# Tuning an antibody Fv against a Bacillaceae DUF1878 protein

The target is a DUF1878 domain-containing protein from Bacillaceae, and the sequence used here may be a single domain of it. The site is a short loop and the helical surface beside it, rich in ring-shaped side chains.

Target sequence: MDSRQILDRIQLLEYHMRLLAEAVDKTEYELNKLLVKSNITEREAAEFFALCERMNKVMEEQKAEGFLHFHPLFQEFVSLLPSKLDSREVVTACLRQKVFVPLMTEFNKYL

Starting Fv: VH: QVQLQQSGAELVRPGTSVKISCKASGYGFEVEEIGWVKQRPGHGLEWIGDIDLGDGETNYNEKFKGKATLTADTSSSTAYMQLSSLTSEDSAVYFCATFDGVLDYWGQGTTLTVSS VL: DIQMTQSSSSFSVSLGDRTTITCKASEDVYGYVAWFQQKPGNAPRLLISGASTLETGVPSRFSGSGSGKDYTLSITSLQTEDVATYYCQQDLKLPLTFGGGTKLEIK

Modelled complex:
């Protein structure tokens, strides 16, 4: 493959990436957009989802035990959240994408 | 301003039951929950439970399950607490208070005396 | 259940003095502490919620602070009307629990 063919392929890919970015930008997949923007790897994303699943389970157990407030659980979530991710952006993105809704609805009270 | 008016003092015999009322009133108020508190000399303040005036949903302190029964009349904005199988240990002042995560506005108290 | 302990049952203090009342929780309560004032023959009155939020109509000489398990109520420039029993209470989780009370008296 010569230099001209390589340049043509790069230009094509750049054009297609712009088209895809425009289409994605119009969606409600705000968490996915945040993960891409923050350079989150697939392994880091799996760890983040596991954290959210664990926090939601703890929250439901605490509700059953009579807890009236979940600010301490939110503080723990923030402390365990990867430094690449901002807690306010994560909570907002999850709610917009409709993932972990019960958990993020509670955490939204503490932002 | 919300105001809570409790029923008057009660003098009753052991083994009987009593029902204490707590009526919420006031302009522009919307009272959702009423909590109940027991006060005996030397024993401080004990939370008995709470009741939602809208749907009647209750939470009880385990110590008072079987002793206290909380009910509500939504149409009159009145909460009730029934105390059953009364003993001298139930002699106390009983308060109702509004509850929205904190016990905010308190009734005047109802003195219950259980004597043989 | 979360136990709330007020180590002092009574204080004698002079008018105009500053005093503090302490309260210790058996586990972290994350600032979910309320303070009540009760005068003889009356119901408790809410003074402070959320450890430090002064309730409407409460004189500014009252203040609250603390974190974790350790909380304080402070009264600056004590007045005669401040003679009362003071209770802390946690509202982090059910059952709601109260401290044993601290009675303030004037010397």
């Amino acid at each position: 493959m010569d230099s001209r063919q390589i340049l043509d392929r790069i230009q094509l890919l750049e054009y297609h990436m712009r088209l895809l970015a425009e289409a994605v930008d119009k969606t409600e997949y705000e968490l996915n957009k945040l993960l891409v923007k923050s350079n989150i790897t697939e392994r880091e994303a799996a760890e983040f989802f596991a954290l959210c699943e664990r926090m939601n389970k703890v929250m439901e157990e605490q509700k059953a035990e009579g807890f009236l407030h979940f600010h301490p659980l939110f503080q723990e979530f923030v402390s365990l959240l990867p430094s690449k991710l901002d807690s306010r952006e994560v909570v907002t993105a999850c709610l917009r994408q409709k993932v972990f809704v019960p958990l993020m609805t509670e955490f939204n009270k503490y932002l | 301003q919300v105001q809570l008016q409790q029923s008057g003092a009660e003098l009753v015999r052991p083994g009987t039951s009593v029902k204490i009322s707590c009526k919420a009133s006031g302009y522009g108020f919307e009272v959702e929950e009423i909590g109940w508190v027991k006060q005996r000399p030397g024993h401080g303040l004990e939370w008995i439970g709470d009741i939602d005036l809208g749907d009647g949903e209750t939470n009880y302190n385990e110590k008072f399950k079987g002793k206290a029964t909380l009910t509500a009349d939504t149409s009159s904005s009145t909460a009730y607490m029934q105390l059953s199988s009364l003993t001298s240990e139930d002699s106390a002042v009983y308060f109702c208070a509004t509850f929205d995560g904190v016990l905010d506005y308190w009734g005047q108290g109802t003195t219950l005396t259980v004597s043989s | 259940d979360i136990q709330m302990t007020q180590s002092s049952s009574s204080f004698s203090v002079s008018l105009g003095d500053r005093t503090t009342i302490t309260c210790k929780a058996s586990e972290d309560v994350y600032g979910y502490v309320a303070w009540f004032q009760q005068k003889p023959g009356n119901a408790p009155r809410l003074l402070i919620s959320g450890a430090s939020t002064l309730e409407t109509g409460v004189p500014s000489r009252f203040s609250g602070s603390g974190s974790g398990k350790d909380y304080t109520l402070s009264i600056t420039s004590l007045q005669t009307e401040d003679v009362a029993t003071y209770y802390c209470q946690q509202d982090l989780k059910l059952p709601l629990t109260f401290g044993g009370g601290t009675k303030l008296e004037i010397k």

All structures and changes in binding described here come from computation, with nothing measured in the lab. Binder residues carry H: for the heavy chain or L: for the light chain, and target residues have no prefix. Numbering runs sequentially along each chain rather than following an antibody scheme.

The starting interface belongs to the light chain. In CDR-L1, L:Tyr30 rests on Pro72 and L:Tyr32 lies against His69 and His71. CDR-L3 runs along the target loop from Gly66 to His69, making hydrogen bonds that involve the backbone. Each design is built on the best one so far, the incumbent, and compared with it.

## The light chain along the target loop

The first design changes L:Leu92 to Thr and L:Lys93 to Ile, and it scores below the starting Fv. Both original residues pack against Phe67, and L:Leu92 also shares a backbone hydrogen bond with Leu68. The mutant cannot be placed reliably on the target, so its contacts are unknown. Adjacent β-branched side chains may fit this stretch poorly, but neither mutation can be blamed individually.

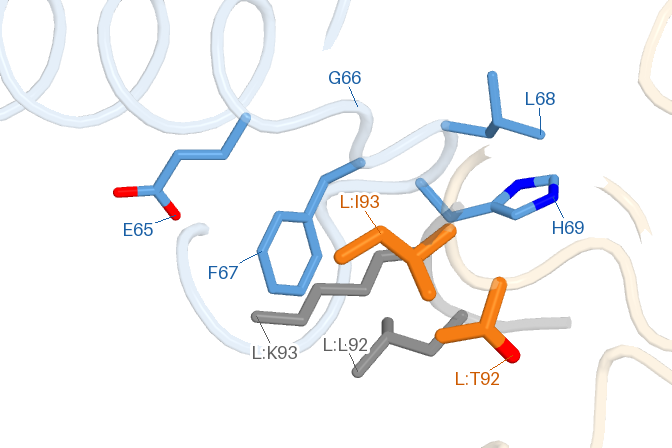
L:Leu92 to Thr and L:Lys93 to Ile beside target residues Glu65 to His69, with old side chains in gray, new ones in orange and target residues in blue. Only one of the repeated predictions is pictured each time, with dashes for its possible hydrogen bonds; some don't hold up in repeat predictions, and the text doesn't count them.

Changing L:Tyr30 to Val together with L:Tyr32 to Gln is computed to be unfavorable. The tyrosines cover Pro72, His69 and His71, and without them the model settles on no convincing arrangement. The loss of broad ring surfaces against the target's own rings is a plausible cause. The starting Fv remains the incumbent.

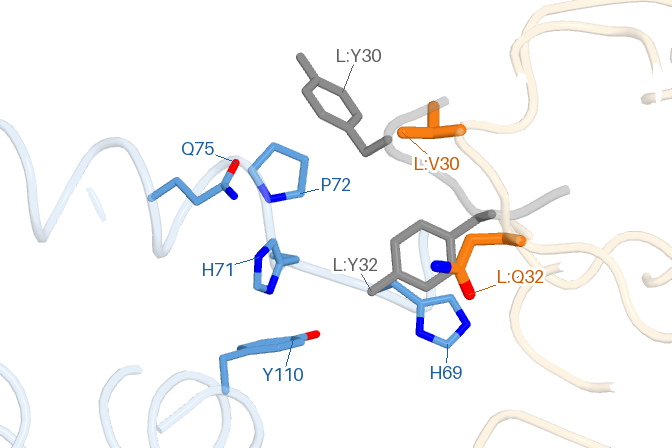
L:Tyr30 to Val and L:Tyr32 to Gln, with target His69, His71, Pro72, Gln75 and Tyr110.

L:Tyr30 to Trp, made alone, is a predicted gain. Where tyrosine reaches only Pro72, tryptophan spreads over His71, Pro72 and Gln75, and nearby L:Leu92 picks up contact with His69. Aromatic faces pack well against proline, and the larger indole seems wide enough to cover the neighboring helix surface too. This design becomes the incumbent, so L:Trp30 carries forward.

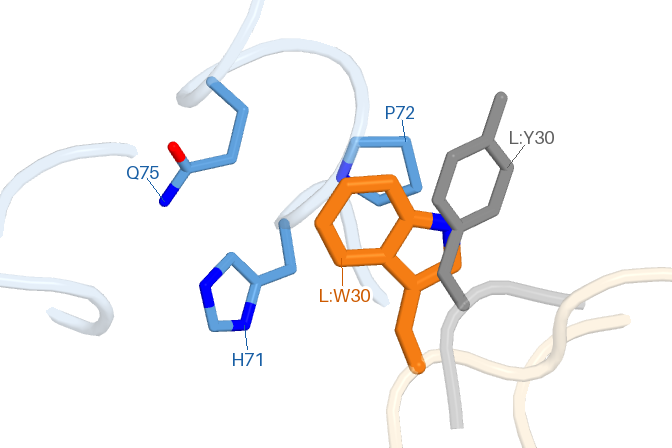
L:Tyr30 to Trp next to target His71, Pro72 and Gln75.

The next design pairs L:Tyr32 to Phe with L:Lys93 to Val and scores below the incumbent. Phenylalanine still lies against His69 and His71. Position L:93 keeps Phe67 but trades Glu65 for Gly66, and L:Leu92 loses its contact with His69. The cost could come from the missing hydroxyl near the histidines or from removing a positive charge near Glu65, and this design cannot separate them.

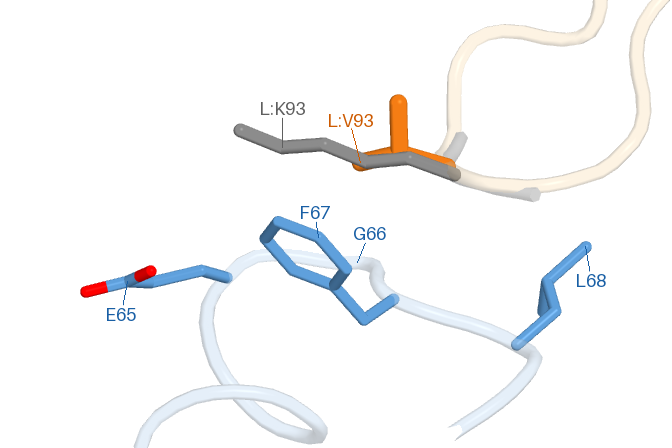
L:Lys93 to Val alongside target Glu65, Gly66, Phe67 and Leu68.

Shortening L:Leu94 to Ala is predicted to be harmful. The backbone hydrogen bond and packing with Gly66 both survive, but alanine cannot reach Leu68. This suggests that the leucine-against-leucine contact adds useful hydrophobic burial beyond what the backbone provides.

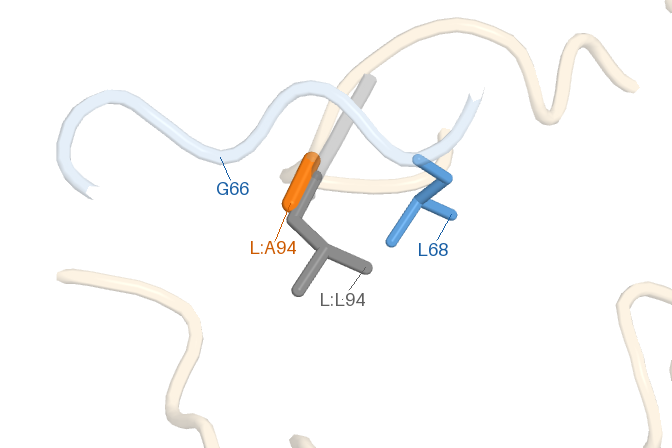
L:Leu94 to Ala with target Gly66 and Leu68.

## CDR-L1 against His71 and Pro72

Combining L:Trp30 to Phe with L:Asp91 to Asn gives a predicted loss. Phenylalanine touches only Pro72, as the original tyrosine does, giving up His71 and Gln75. Asparagine keeps the backbone hydrogen bond to His69. The visible change is at L:30, which makes the smaller ring the likelier cause, though the pairing leaves that unproven.

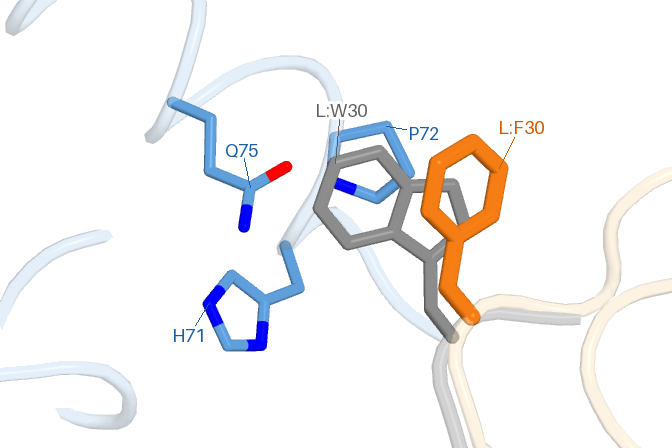
L:Trp30 to Phe beside target His71, Pro72 and Gln75.

On its own, L:Trp30 to Val is computed to be unfavorable. Valine makes no lasting contact with the target, and the effect spreads: L:Tyr32 loses His71 and L:Leu92 loses His69. A new contact between L:Lys93 and Gly66 does not make up the difference. The indole may therefore help seat its neighbors as well as supplying its own packing.

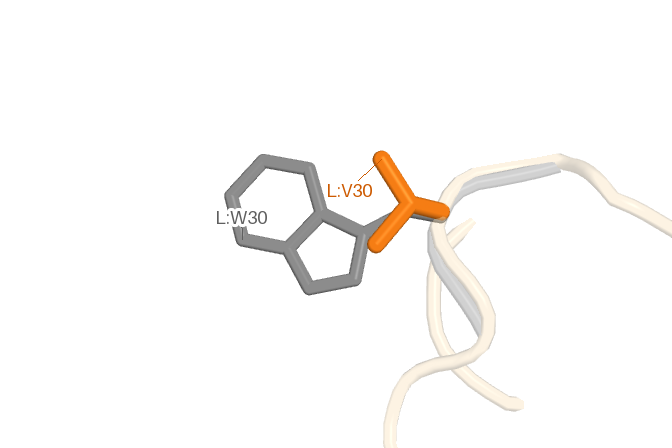
L:Trp30 to Val, with the old binder overlaid on the new pose and no target residue near enough to draw.

With L:Tyr32 to Ile, the design scores far below the incumbent. Tyrosine packs on His69 and His71, whereas the isoleucine variant yields no trustworthy complex. Histidines offer flat faces and polar nitrogens, and a branched aliphatic side chain is probably a poor match for both, since it can neither stack nor hydrogen-bond.

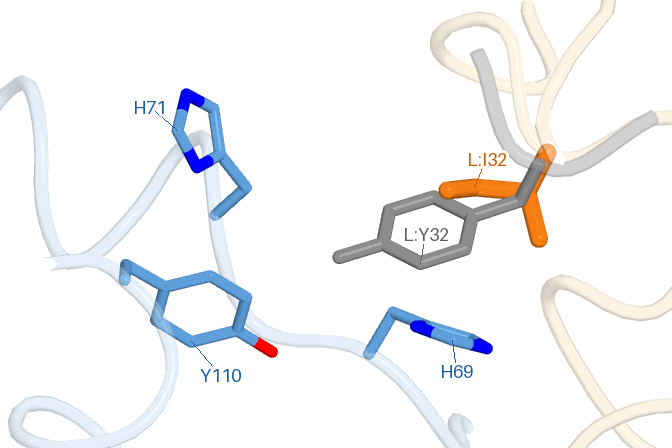
L:Tyr32 to Ile near target His69, His71 and Tyr110.

## Around Leu68 and the histidine pair

Mutating L:Leu96 to Trp brings a large predicted loss. The leucine only grazes Leu68, and with tryptophan there is no dependable placement to inspect. This end of CDR-L3 usually lies near the junction of the heavy and light domains, so an indole may crowd the binder's own loops. A light contact with the target need not mean there is room to fill.

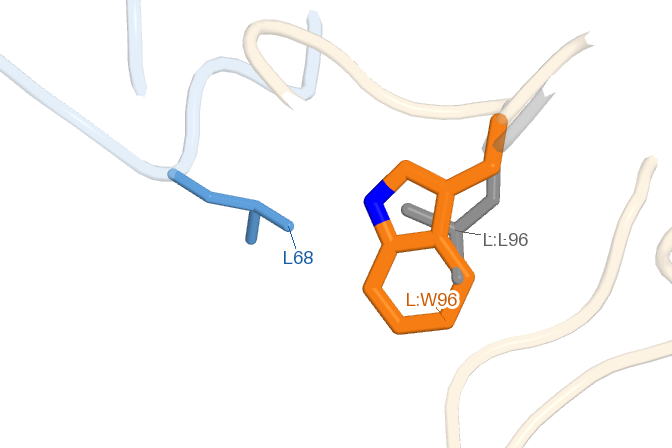
L:Leu96 to Trp and target Leu68.

Changing H:Gly101 to Asp along with L:Tyr32 to Asp is predicted to be helpful. The glycine, in CDR-H3, has no consistent target contact, while H:Asp101 packs against His69 and forms a salt bridge with Lys109. L:Asp32 keeps the tyrosine's packing partners, His69 and His71, and now hydrogen-bonds to them as well. L:Lys93 also gains contact with Gly66.

Carboxylates accept hydrogen bonds from histidine and pair readily with lysine, so this patch appears to welcome negative charge. A ring is evidently not essential at L:32, at least in this combination. Neither mutation is tested alone, so the credit belongs to the pair, and both enter the new incumbent.

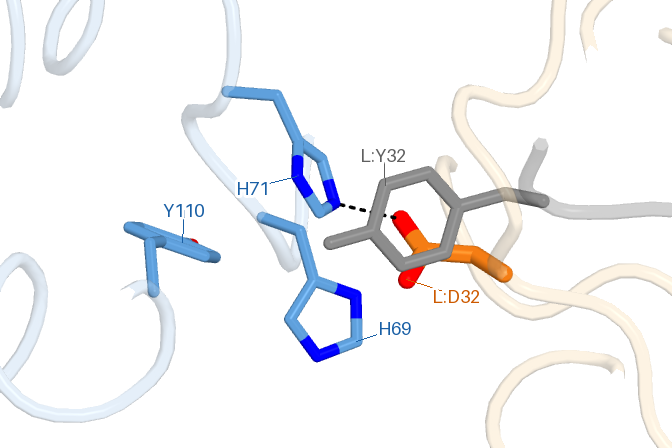
L:Tyr32 to Asp with target His69, His71 and Tyr110.

In this background, L:Trp30 to Asn scores below the incumbent. Asparagine merely brushes His71 and Pro72 and no longer reaches Gln75, while L:Asp32 loses its packing on His71. As with valine, a small side chain here seems to loosen the neighboring contacts along with its own.

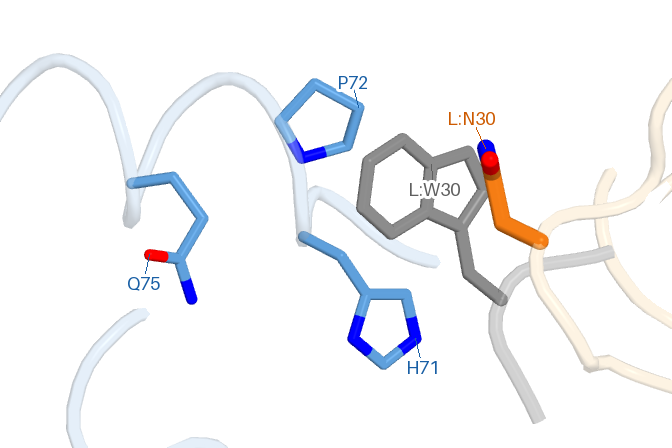
L:Trp30 to Asn near target His71, Pro72 and Gln75.

## CDR-L3 at Phe67 and its CDR-L1 neighbors

L:Leu92 to Phe is predicted to be harmless, scoring about level with the incumbent. The ring preserves the packing on Phe67 and His69 and the backbone hydrogen bond with Leu68. It also reaches His71, while L:Lys93 loses Gly66. There appears to be room for an aromatic here, but the added contact brings no clear benefit, and the incumbent keeps its leucine.

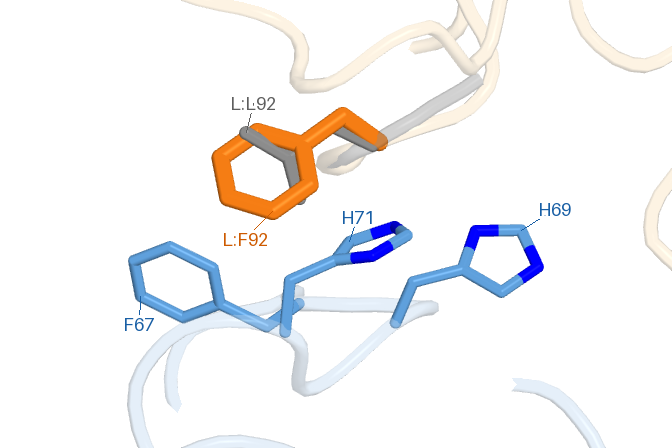
L:Leu92 to Phe among target Phe67, His69 and His71.

Taking L:Asp32 to Arg and L:Leu92 to Arg is computed to be strongly unfavorable. In the incumbent these positions hydrogen-bond to the histidines and pack on Phe67, respectively, and the mutant has no reliable bound model. Long, positive side chains probably suit this patch poorly, given the earlier result with aspartates, though bulk could matter as much as charge.

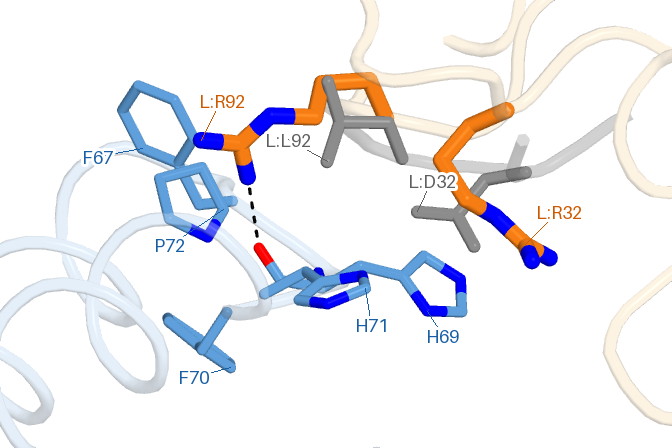
L:Asp32 to Arg and L:Leu92 to Arg beside target residues Phe67 to Pro72.

A design carrying L:Trp30 to Arg and L:Lys93 to Phe scores far below the incumbent. It replaces the indole over His71, Pro72 and Gln75 and the lysine against Gly66 and Phe67, and the resulting complex is too uncertain to read. The outcome agrees with the other replacements of L:Trp30, but the phenylalanine may contribute too.

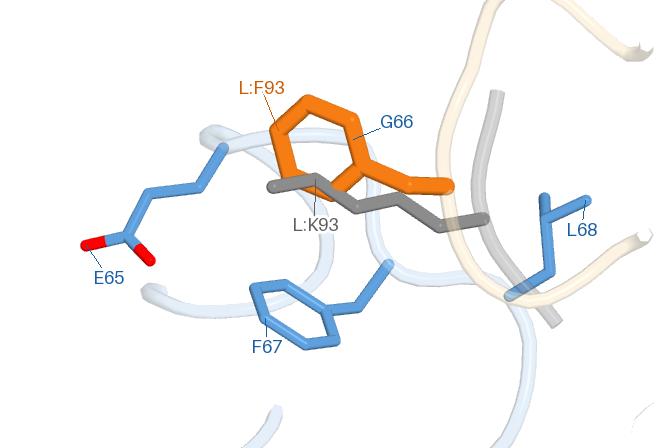
L:Lys93 to Phe with target Glu65, Gly66, Phe67 and Leu68.

L:Asp32 to Leu plus L:Leu94 to Met produces a large predicted loss. The aspartate hydrogen-bonds to His69 and His71, and L:Leu94 packs on Leu68 while bonding to the Gly66 backbone. No credible placement emerges for the mutant. A leucine side chain at L:32 cannot hydrogen-bond, which recalls the isoleucine result, although methionine's share is unknown.

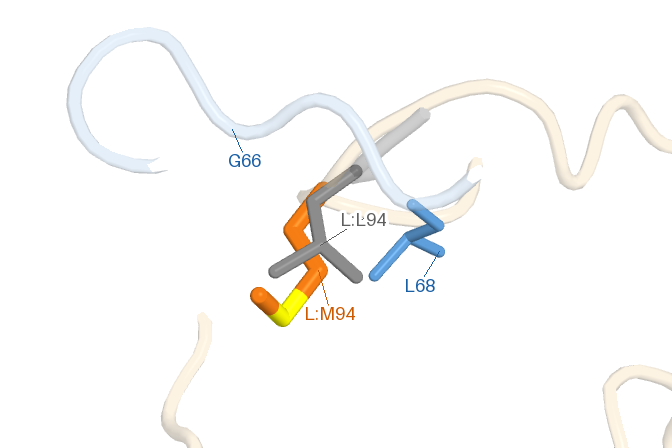
L:Leu94 to Met next to target Gly66 and Leu68.

Pairing L:Asp91 to Asn with L:Leu92 to Tyr is computed to be favorable, and both mutations are kept. L:Asn91 retains the backbone hydrogen bond to His69. L:Tyr92 holds on to Phe67, His69 and the Leu68 backbone and adds packing on His71, while L:Lys93 loses Gly66.

These are the same contact changes seen with phenylalanine at L:92, so the contacts do not explain the gain. The tyrosine hydroxyl may help, or removing a charge may ease repulsion near the newly added aspartates. L:Asp91 to Asn also appears in an earlier, lower-scoring design, but never alone, so its own effect remains open.

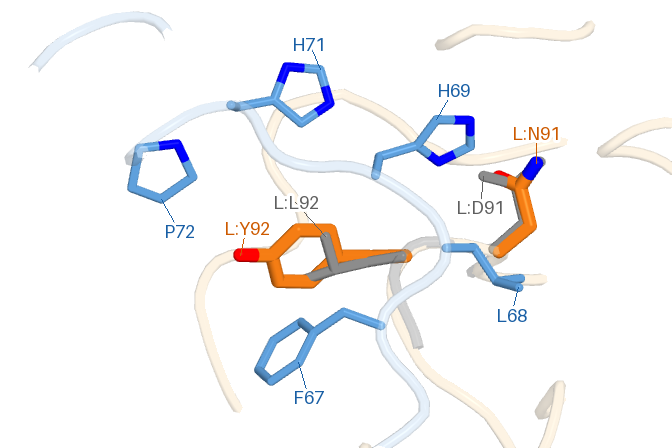
L:Asp91 to Asn and L:Leu92 to Tyr with target Phe67, Leu68, His69, His71 and Pro72.

## The interface as a whole

That last design is the best overall. It scores far above the starting Fv, and its interface is modelled with confidence. It carries H:Gly101 to Asp, L:Tyr30 to Trp, L:Tyr32 to Asp, L:Asp91 to Asn and L:Leu92 to Tyr.

Final Fv: VH: QVQLQQSGAELVRPGTSVKISCKASGYGFEVEEIGWVKQRPGHGLEWIGDIDLGDGETNYNEKFKGKATLTADTSSSTAYMQLSSLTSEDSAVYFCATFDDVLDYWGQGTTLTVSS VL: DIQMTQSSSSFSVSLGDRTTITCKASEDVWGDVAWFQQKPGNAPRLLISGASTLETGVPSRFSGSGSGKDYTLSITSLQTEDVATYYCQQNYKLPLTFGGGTKLEIK

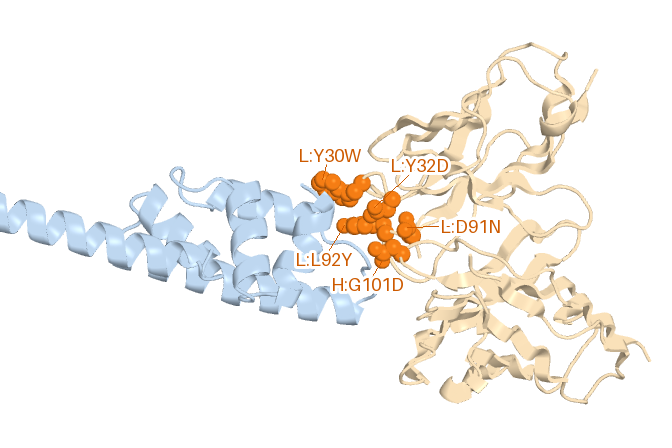
The whole final complex, with the target in pale blue, the binder in pale orange and side chains that differ from the start as orange spheres.

The predictions favor a binder that lays a broad aromatic over His71, Pro72 and Gln75. Tryptophan at L:30 is the best-supported choice, because its gain is isolated and every design that replaces it scores lower. Around His69, His71 and Lys109, they favor short acidic side chains, with aspartates at L:32 and H:101 supported as a pair.

Along the target loop, the favored CDR-L3 keeps its backbone hydrogen bonds from L:91 to His69, L:92 to Leu68 and L:94 to Gly66. Position L:92 accepts leucine or an aromatic against Phe67, and does best as tyrosine alongside L:Asn91. Leucine at L:94 supplies the reach to cover Leu68. Lysine remains the safest choice at L:93, though its replacements are only tested in pairs.

The predictions argue against small side chains at L:30 or L:94, aliphatic ones at L:32, tryptophan at L:96, and a pair of arginines facing the histidines from L:32 and L:92.